The starting design is a nanobody that rests all three CDR loops on a largely helical surface of its target, an MbcA/ParS/Xre family antitoxin protein from Pseudoalteromonas (possibly one domain of it). Every structure and binding effect here is computed, not measured.

Target: MSDNVLDIAKLGQFCVKYFGNIENFNGWLDTPVLLFNGEPPRRYMNSIRGRELIKQAVNKLKYSHTA

Starting nanobody: QVQLVESGGGLVQPGGSLRLSCAASGSISSISLMGWYRQAPGKQRELVAHIDSYGDTNYADSVKGRFTISRDNAKNTVYLQMNSLKPEDTAVYYCNEEPLYYDEDSGRLRSDRDSWGQGTQVTVSS

The predicted pose of the binder on its target:
């Protein structure tokens, strides 16, 4: 759906600023994360709730200054 | 590819204020990261501020607390409010638009070529 594609692109704009570049964000999306039950966050990109979880996870990284 | 036109530059005294506008010829869609950059003579172009499609902002340390970036998607326009201007803020200011896409075929996010305005001169008299 074009709306899903746009929503993913918007999430990308938010997240990429934290990761420095698109390749780092794409790499993080493929890295198993405990918050996502040991699964890659990429598996969660195609639902509204999954994208909310990704944004929340990135916000936590941003405030912890782990960039 | 959108075209960007900056306006609002000029000559101002130290401590003064200016508001820059960046009008886009097309939609500055929700997939575009918008920004202001500046270039002083003999120096490299540097980031001033970014604003994303959620309205979240990022600023260079040298302008934090003095400059505010905003966007009006209905008008396809991005603004830079510059307060407490200093001589070191003297530069040509450029608006930038960076499209980000989700490529369904690869499942990866991609960046496309930036669009840049022609610039507007800001001069803070010393």
């Amino acid at each position: 759906m074009s709306d899903n594609v746009l929503d993913i692109a918007k999430l990308g704009q938010f997240c990429v600023k934290y990761f420095g570049n698109i390749e780092n964000f794409n790499g993080w999306l493929d890295t198993p994360v405990l918050l996502f039950n040991g699964e890659p966050p990429r598996r969660y990109m195609n639902s509204i709730r999954g994208r909310e979880l990704i944004k929340q996870a990135v916000n936590k990284l941003k405030y912890s200054h782990t960039a | 590819q959108v075209q960007l036109v900056e306006s609002g530059g000029g000559l101002v005294q130290p401590g003064g204020s200016l508001r820059l506008s960046c009008a886009a010829s097309g939609s500055i869609s929700s997939i575009s990261l918008m920004g202001w950059y500046r270039q002083a003579p003999g120096k490299q172009r540097e980031l001033v501020a970014h604003i994303d499609s959620y309205g979240d902002t990022n600023y260079a340390d040298s302008v934090k607390g003095r400059f505010t970036i905003s966007r009006d998607n209905a008008k396809n326009t991005v603004y830079l409010q510059m307060n407490s201007l200093k001589p070191e803020d003297t530069a040509v200011y450029y608006c930038n638009e960076e499209p980000l896409y989700y490529d369904e075929d690869s499942g990866r996010l991609r960046s496309d070529r930036d669009s840049w305005g022609q610039g507007t001169q800001v001069t803070v008299s010393s």

Residues are numbered sequentially along each chain, not by an antibody scheme. In CDR1, Ile31 lies against target Leu6 and Ala9. CDR2 faces target Lys10, Gln13, Phe14 and Lys17. CDR3 lays Leu100, Tyr102 and Leu109 across a mostly hydrophobic stretch, while its Arg108 pairs with target Glu23 and Asp30. Each design mutates the current lead, the best so far, and is compared with it.

## Design 1: position 100

Leucine 100, which touches target Gln13 and Ile22, changes to isoleucine. The predicted verdict for binding is improvement, and this becomes the current lead. Ile100 keeps both contacts and adds target Gly12 and Val16, so branching nearer the backbone probably fits this surface better.

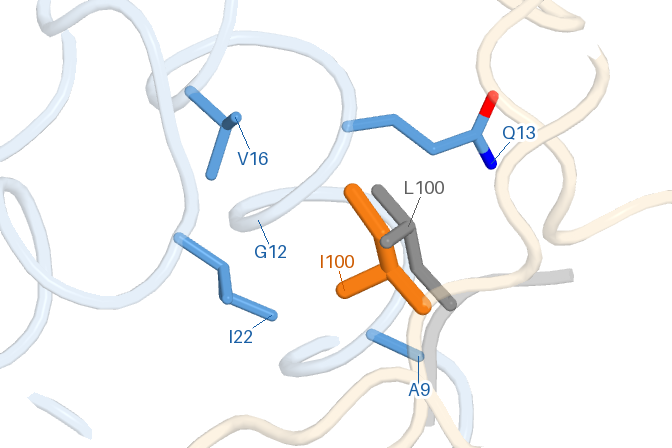
Leucine 100 to isoleucine, with the old side chain gray, the new one orange, and target residues including Gly12, Val16 and Ile22 blue. Only one of the repeated predictions is pictured each time, with dashes for its possible hydrogen bonds; only those that persist from model to model count as bonds in the text.

## Design 2: positions 57 and 102

Threonine 57 goes to asparagine and tyrosine 102 to phenylalanine. The threonine makes a backbone hydrogen bond to target Tyr18; the tyrosine covers target Val5, Ile8 and Met45. The modelled complex is likely no different in strength, so the lead stands. Asn57 only grazes the target, but Phe102 keeps all three contacts, suggesting the hydroxyl is dispensable.

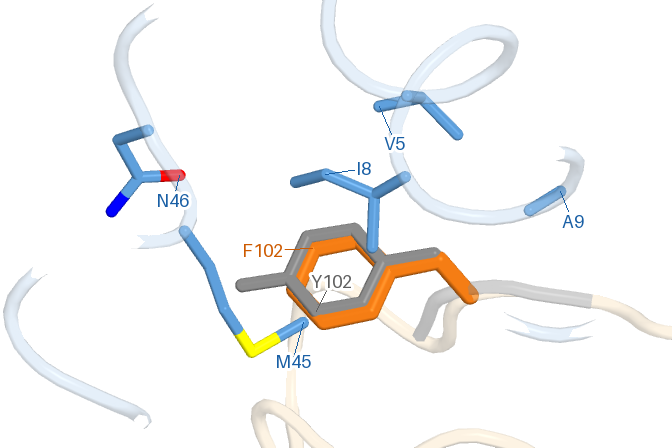
Tyrosine 102 to phenylalanine, near target Val5, Ile8 and Met45.

## Design 3: positions 52 and 107

Aspartate 52, salt-bridged to target Lys17, becomes asparagine. Glycine 107, whose backbone bonds to target Arg42, becomes tryptophan. The binder shows a predicted loss in affinity. Trp107 keeps the backbone bond, but neutral Asn52 cannot form the salt bridge, and binder Leu33 and His50 also leave that lysine. The missing charge is a plausible cause, though neither mutation is isolated.

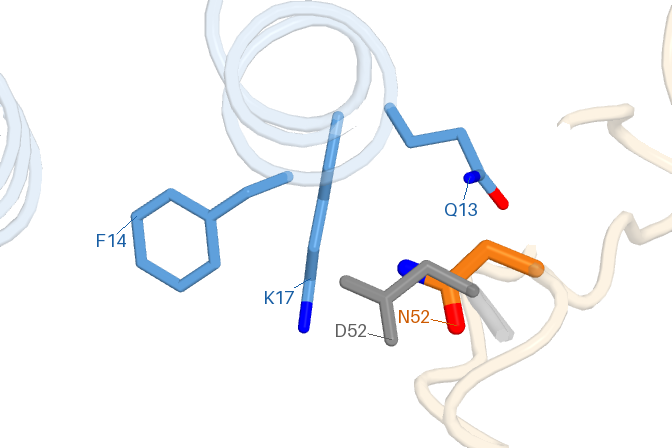
Aspartate 52 to asparagine, near target Gln13, Phe14 and Lys17.

## Design 4: position 56

Aspartate 56, resting on target Phe14, changes to asparagine. Computed binding is weaker. Asn56 merely brushes target Lys17, Asp52 loses its salt bridge, and the binder lets go of target Tyr18. Negative charge here probably helps hold CDR2 near the lysine.

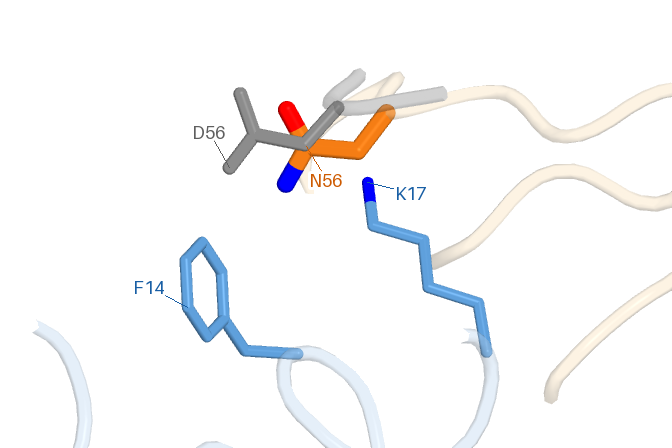
Aspartate 56 to asparagine, near target Phe14 and Lys17.

## Design 5: position 32

Serine 32, in glancing contact with target Gln13, becomes leucine. This is predicted to impair binding severely. No reliable bound arrangement emerges, so there are no contacts to read; perhaps leucine is too bulky here.

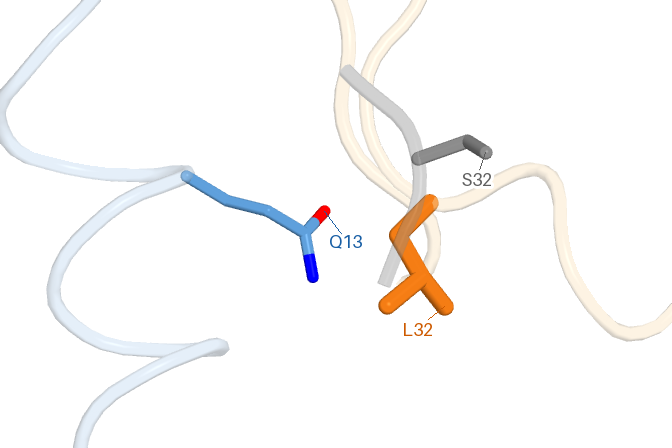
Serine 32 to leucine, laid onto the earlier pose beside target Gln13.

## Design 6: positions 33, 58 and 100

Leucine 33 goes to isoleucine, asparagine 58 to aspartate, and isoleucine 100 back to leucine. Leu33 and Asn58 both touch target Lys17, and Ile100 sits among target Gly12, Gln13, Val16 and Ile22. The expected outcome for engagement is a large loss. The binder's placement becomes uncertain. Undoing the first gain may contribute, but blame cannot be apportioned.

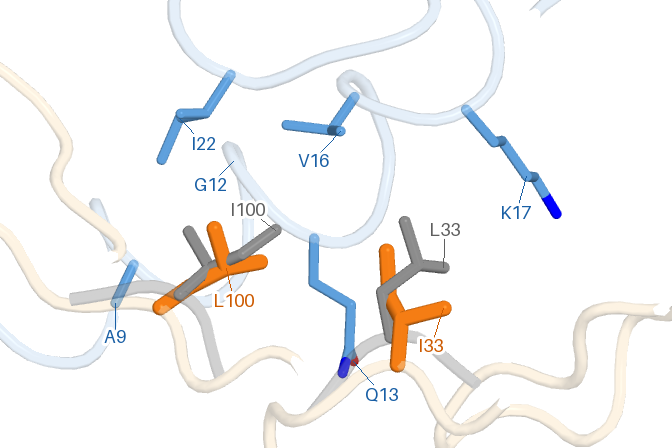
Isoleucine 100 to leucine and leucine 33 to isoleucine, near target Gln13, Val16, Lys17 and Ile22.

## Design 7: positions 30 and 108

Serine 30, which has a backbone hydrogen bond to target Gln13, becomes threonine. Arginine 108, touching target Asn26 and paired with target Asp30, becomes serine. The computed verdict is impairment. Both replacements only skim the target, and Ile100 slips off target Ile22. Serine may be too short to replace arginine, although Thr30 could share responsibility.

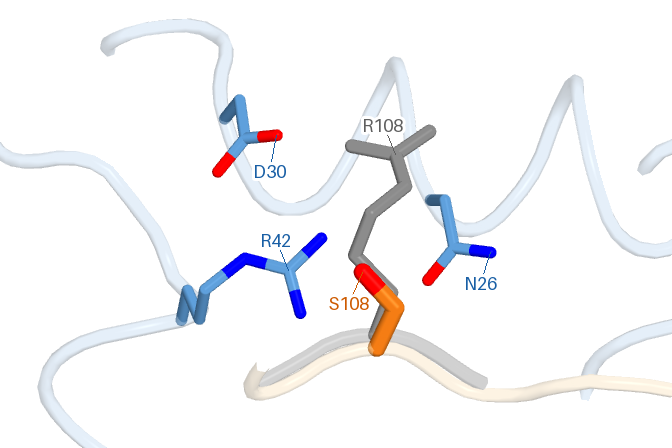
Arginine 108 to serine, near target Asn26, Asp30 and Arg42.

## Design 8: positions 102, 107 and 108

Tyrosine 102 changes to leucine, glycine 107 to tyrosine and arginine 108 to leucine. The originals hold, respectively, the target's Val5 patch, its Arg42, and its Asn26 and Asp30. The predicted complex is likely far looser. No dependable pose is found, possibly because CDR3 loses a ring, a flexible glycine and a salt bridge at once.

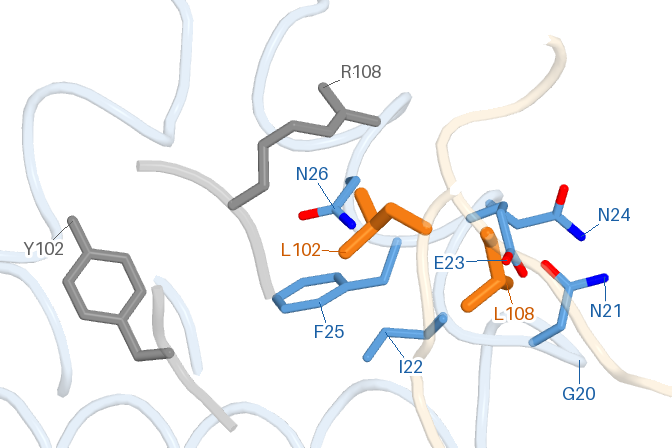
Tyrosine 102 and arginine 108 to leucine, laid onto the earlier pose near target Ile22, Glu23 and Asn26.

## Design 9: positions 33, 101 and 111

Leucine 33, against target Lys17, becomes valine. Tyrosine 101 becomes threonine and serine 111 aspartate; these hardly reach target Ala9 and Ile22, respectively. The binder shows a steep drop in predicted affinity. Val33 shifts to target Gln13, Asp111 meets target Ile22, and Asp52 loses its salt bridge. Less bulk at 33 or charge against a hydrophobic residue could each be costly.

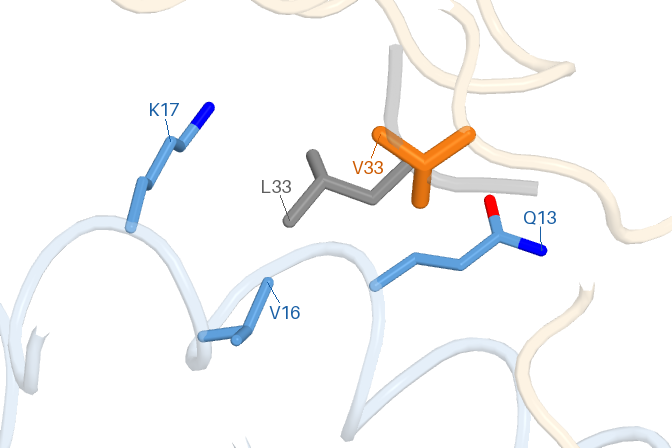
Leucine 33 to valine, near target Gln13, Val16 and Lys17.

## Design 10: position 102

Tyrosine 102, covering target Val5, Ile8 and Met45, changes to arginine. Computed binding is much weaker. Arg102 keeps target Ile8 and hydrogen-bonds to target Asn46, but abandons the other two. A polar bond apparently cannot repay the loss of a ring on this nonpolar patch.

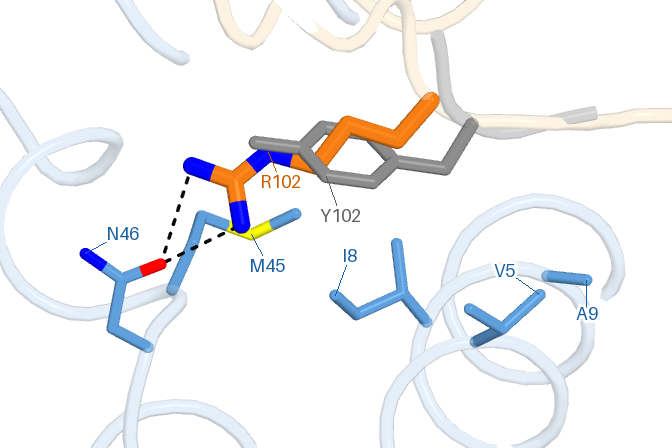
Tyrosine 102 to arginine, near target Val5, Ile8, Met45 and Asn46.

## Design 11: positions 54 and 98

Tyrosine 54, lying on target Lys10, goes to glutamate, and glutamate 98, just reaching target Ile22, goes to leucine. The pair is predicted to improve binding, and both enter the current lead. Glu54 still lies along the lysine and adds a salt bridge, while Ile31 gains target Lys10 and Gln13. Leu98 has no lasting contact. The charge pair is the likelier explanation, though it is not tested alone.

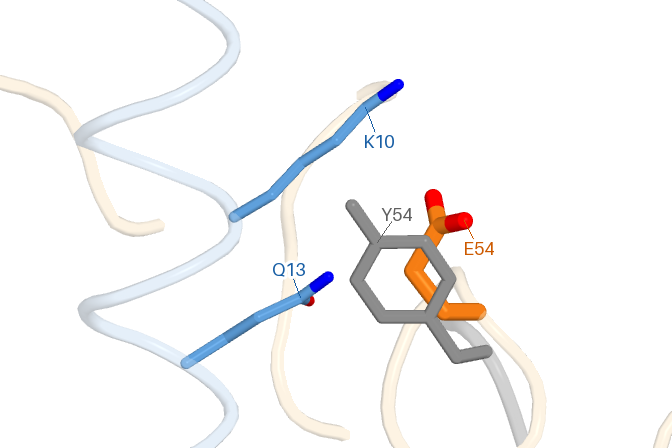
Tyrosine 54 to glutamate, near target Lys10 and Gln13.

## Design 12: position 33

Leucine 33, still against target Lys17, becomes glycine. The modelled outcome is a large loss of engagement. The binder finds no trustworthy placement. Removing the side chain may leave a gap or make CDR1 too flexible.

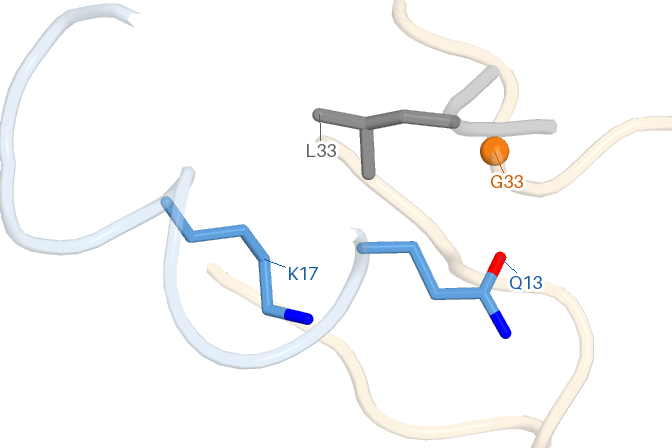
Leucine 33 to glycine, laid onto the earlier pose near target Gln13 and Lys17.

## Design 13: position 108

Arginine 108 changes to tyrosine. In this lead the arginine pairs with target Glu23 and touches target Asn26, but sits near the like-charged target Arg42. The predicted verdict is no real change, and arginine stays. Tyr108 contacts target Asn26 and Arg42 and hydrogen-bonds to target Asp30. These contacts and the relieved repulsion probably offset the lost salt bridge.

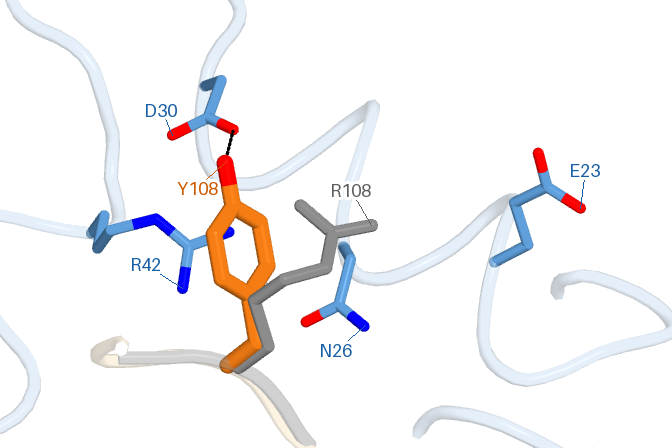
Arginine 108 to tyrosine, near target Glu23, Asn26, Asp30 and Arg42.

## Design 14: position 33

Leucine 33, next to target Lys17, goes to isoleucine alone. The computed complex is about as tight as before, so leucine remains. Ile33 moves to target Gln13 and Val16, while binder His50 and Asp52 lose the lysine, apparently an even trade.

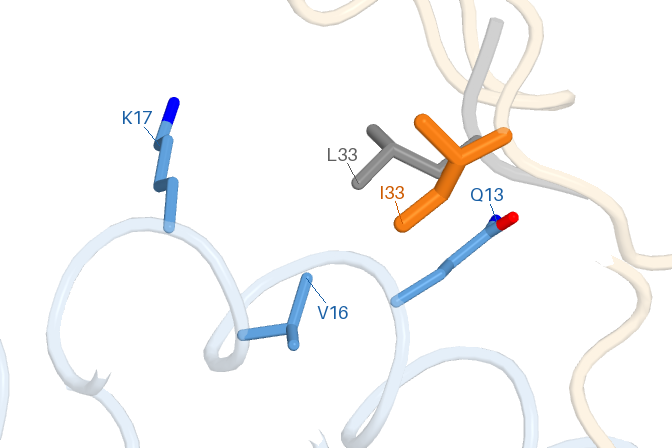
Leucine 33 to isoleucine, near target Gln13, Val16 and Lys17.

## Design 15: position 33

The same leucine 33, on target Lys17, now becomes tryptophan. Predicted affinity is on a par with the lead, which is retained. Trp33 touches target Gln13 and Lys17 and bonds to the glutamine's backbone, but Asp52 loses its salt bridge and Glu54 packs less against target Lys10. The site seems to tolerate extra bulk without rewarding it.

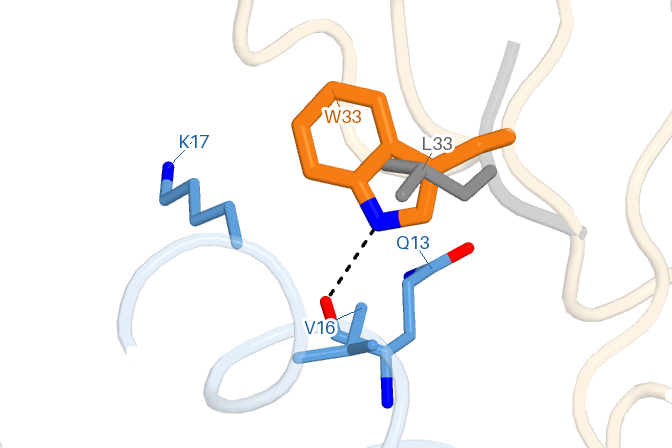
Leucine 33 to tryptophan, near target Gln13, Val16 and Lys17.

## Design 16: position 57

Threonine 57, now only grazing target Tyr18, changes to tyrosine. Computed binding is essentially unaltered, and threonine stays. Tyr57 scarcely meets target Lys17 and Tyr18, and a salt bridge from Asp56 to the lysine disappears. Position 57 is probably too peripheral to matter much.

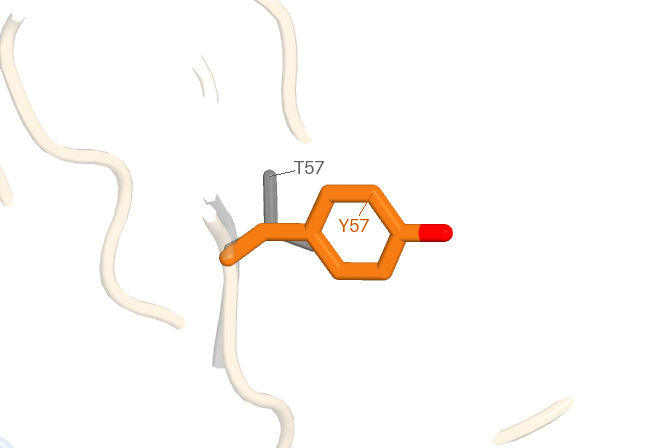
Threonine 57 to tyrosine, with no target residue close enough to draw.

## Design 17: positions 58, 99 and 114

Asparagine 58, against target Lys17, becomes aspartate. Proline 99 becomes alanine and aspartate 114 threonine; neither has a steady target contact. The set is predicted to improve binding, and all three join the current lead. Asp58 salt-bridges the lysine, while binder Leu98, Ile100 and Ser111 gain target Val16, Ala9 and Ile22, respectively. Charge pairing and a resettled CDR3 may both help. Asp58 also appeared in design 6, so its company evidently matters.

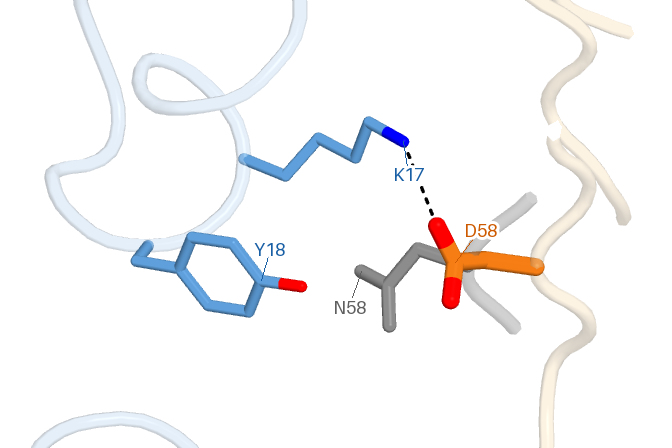
Asparagine 58 to aspartate, near target Lys17 and Tyr18.

## Design 18: positions 52 and 102

Aspartate 52, now touching only target Gln13, and tyrosine 102, on target Val5, Ile8 and Met45, both become glutamate. The expected outcome is a large loss of engagement. Glu52 gains a salt bridge to target Lys17, but Glu102 retains only target Ile8, and CDR1 loses contacts with target Gln13. Charge on the nonpolar patch is the likelier cause, echoing design 10.

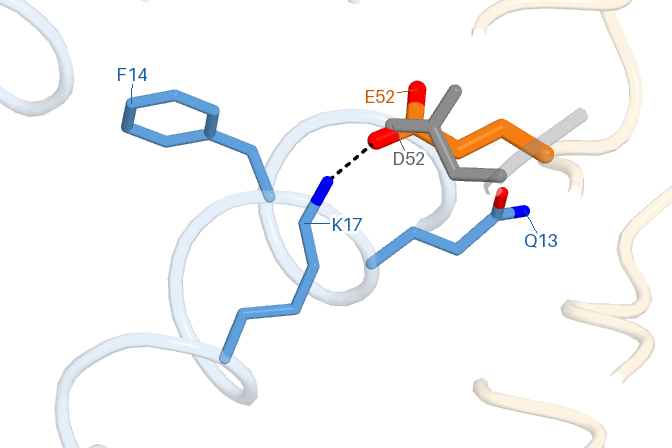
Aspartate 52 to glutamate, near target Gln13, Phe14 and Lys17.

## Design 19: position 33

Leucine 33, now just brushing target Gln13 and Val16, again goes to isoleucine. The predicted verdict is no appreciable change, and the lead stands. Ile33 settles against the glutamine while Leu98 leaves the valine, probably another even exchange.

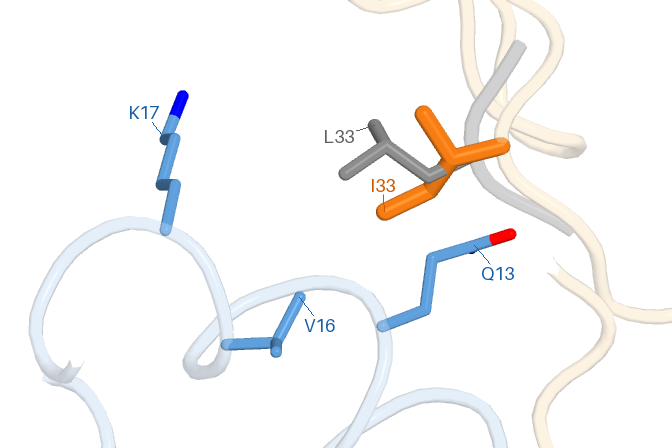
Leucine 33 to isoleucine, beside target Gln13, Val16 and Lys17.

## What this target wants

The best overall is design 17, predicted to bind far better than the start, with a confidently modelled interface. It carries Glu54, Asp58, Leu98, Ala99, Ile100 and Thr114.

Final nanobody: QVQLVESGGGLVQPGGSLRLSCAASGSISSISLMGWYRQAPGKQRELVAHIDSEGDTDYADSVKGRFTISRDNAKNTVYLQMNSLKPEDTAVYYCNELAIYYDEDSGRLRSDRTSWGQGTQVTVSS

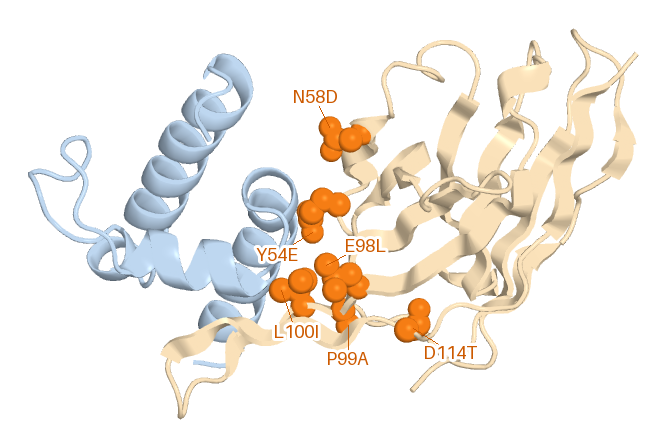
The final complex, with the target pale blue, the binder pale orange, and side chains that differ from the start as orange spheres.

The predictions favor a hydrophobic CDR3 beside an acidic CDR2. In CDR3, they favor isoleucine at 100, the only gain traced to a single mutation, and an aromatic ring at 102 over target Val5, Ile8 and Met45. Leu109, never varied, lies on target Ile8, Gly12, Ile22 and Phe25. Position 108 accepts arginine or tyrosine, both long and able to make polar bonds.

In CDR2, the favored designs pair Glu54 with target Lys10 and Asp58 with target Lys17, and keep the aspartates at 52 and 56, while 57 is permissive. In CDR1, they keep a small serine at 32, whose backbone bonds to target Gln13, and a hydrophobic residue at least as large as leucine at 33.

The predictions argue against charge at 102, bulk at 32, shrinking 33, and neutralizing the CDR2 acids that face target Lys17.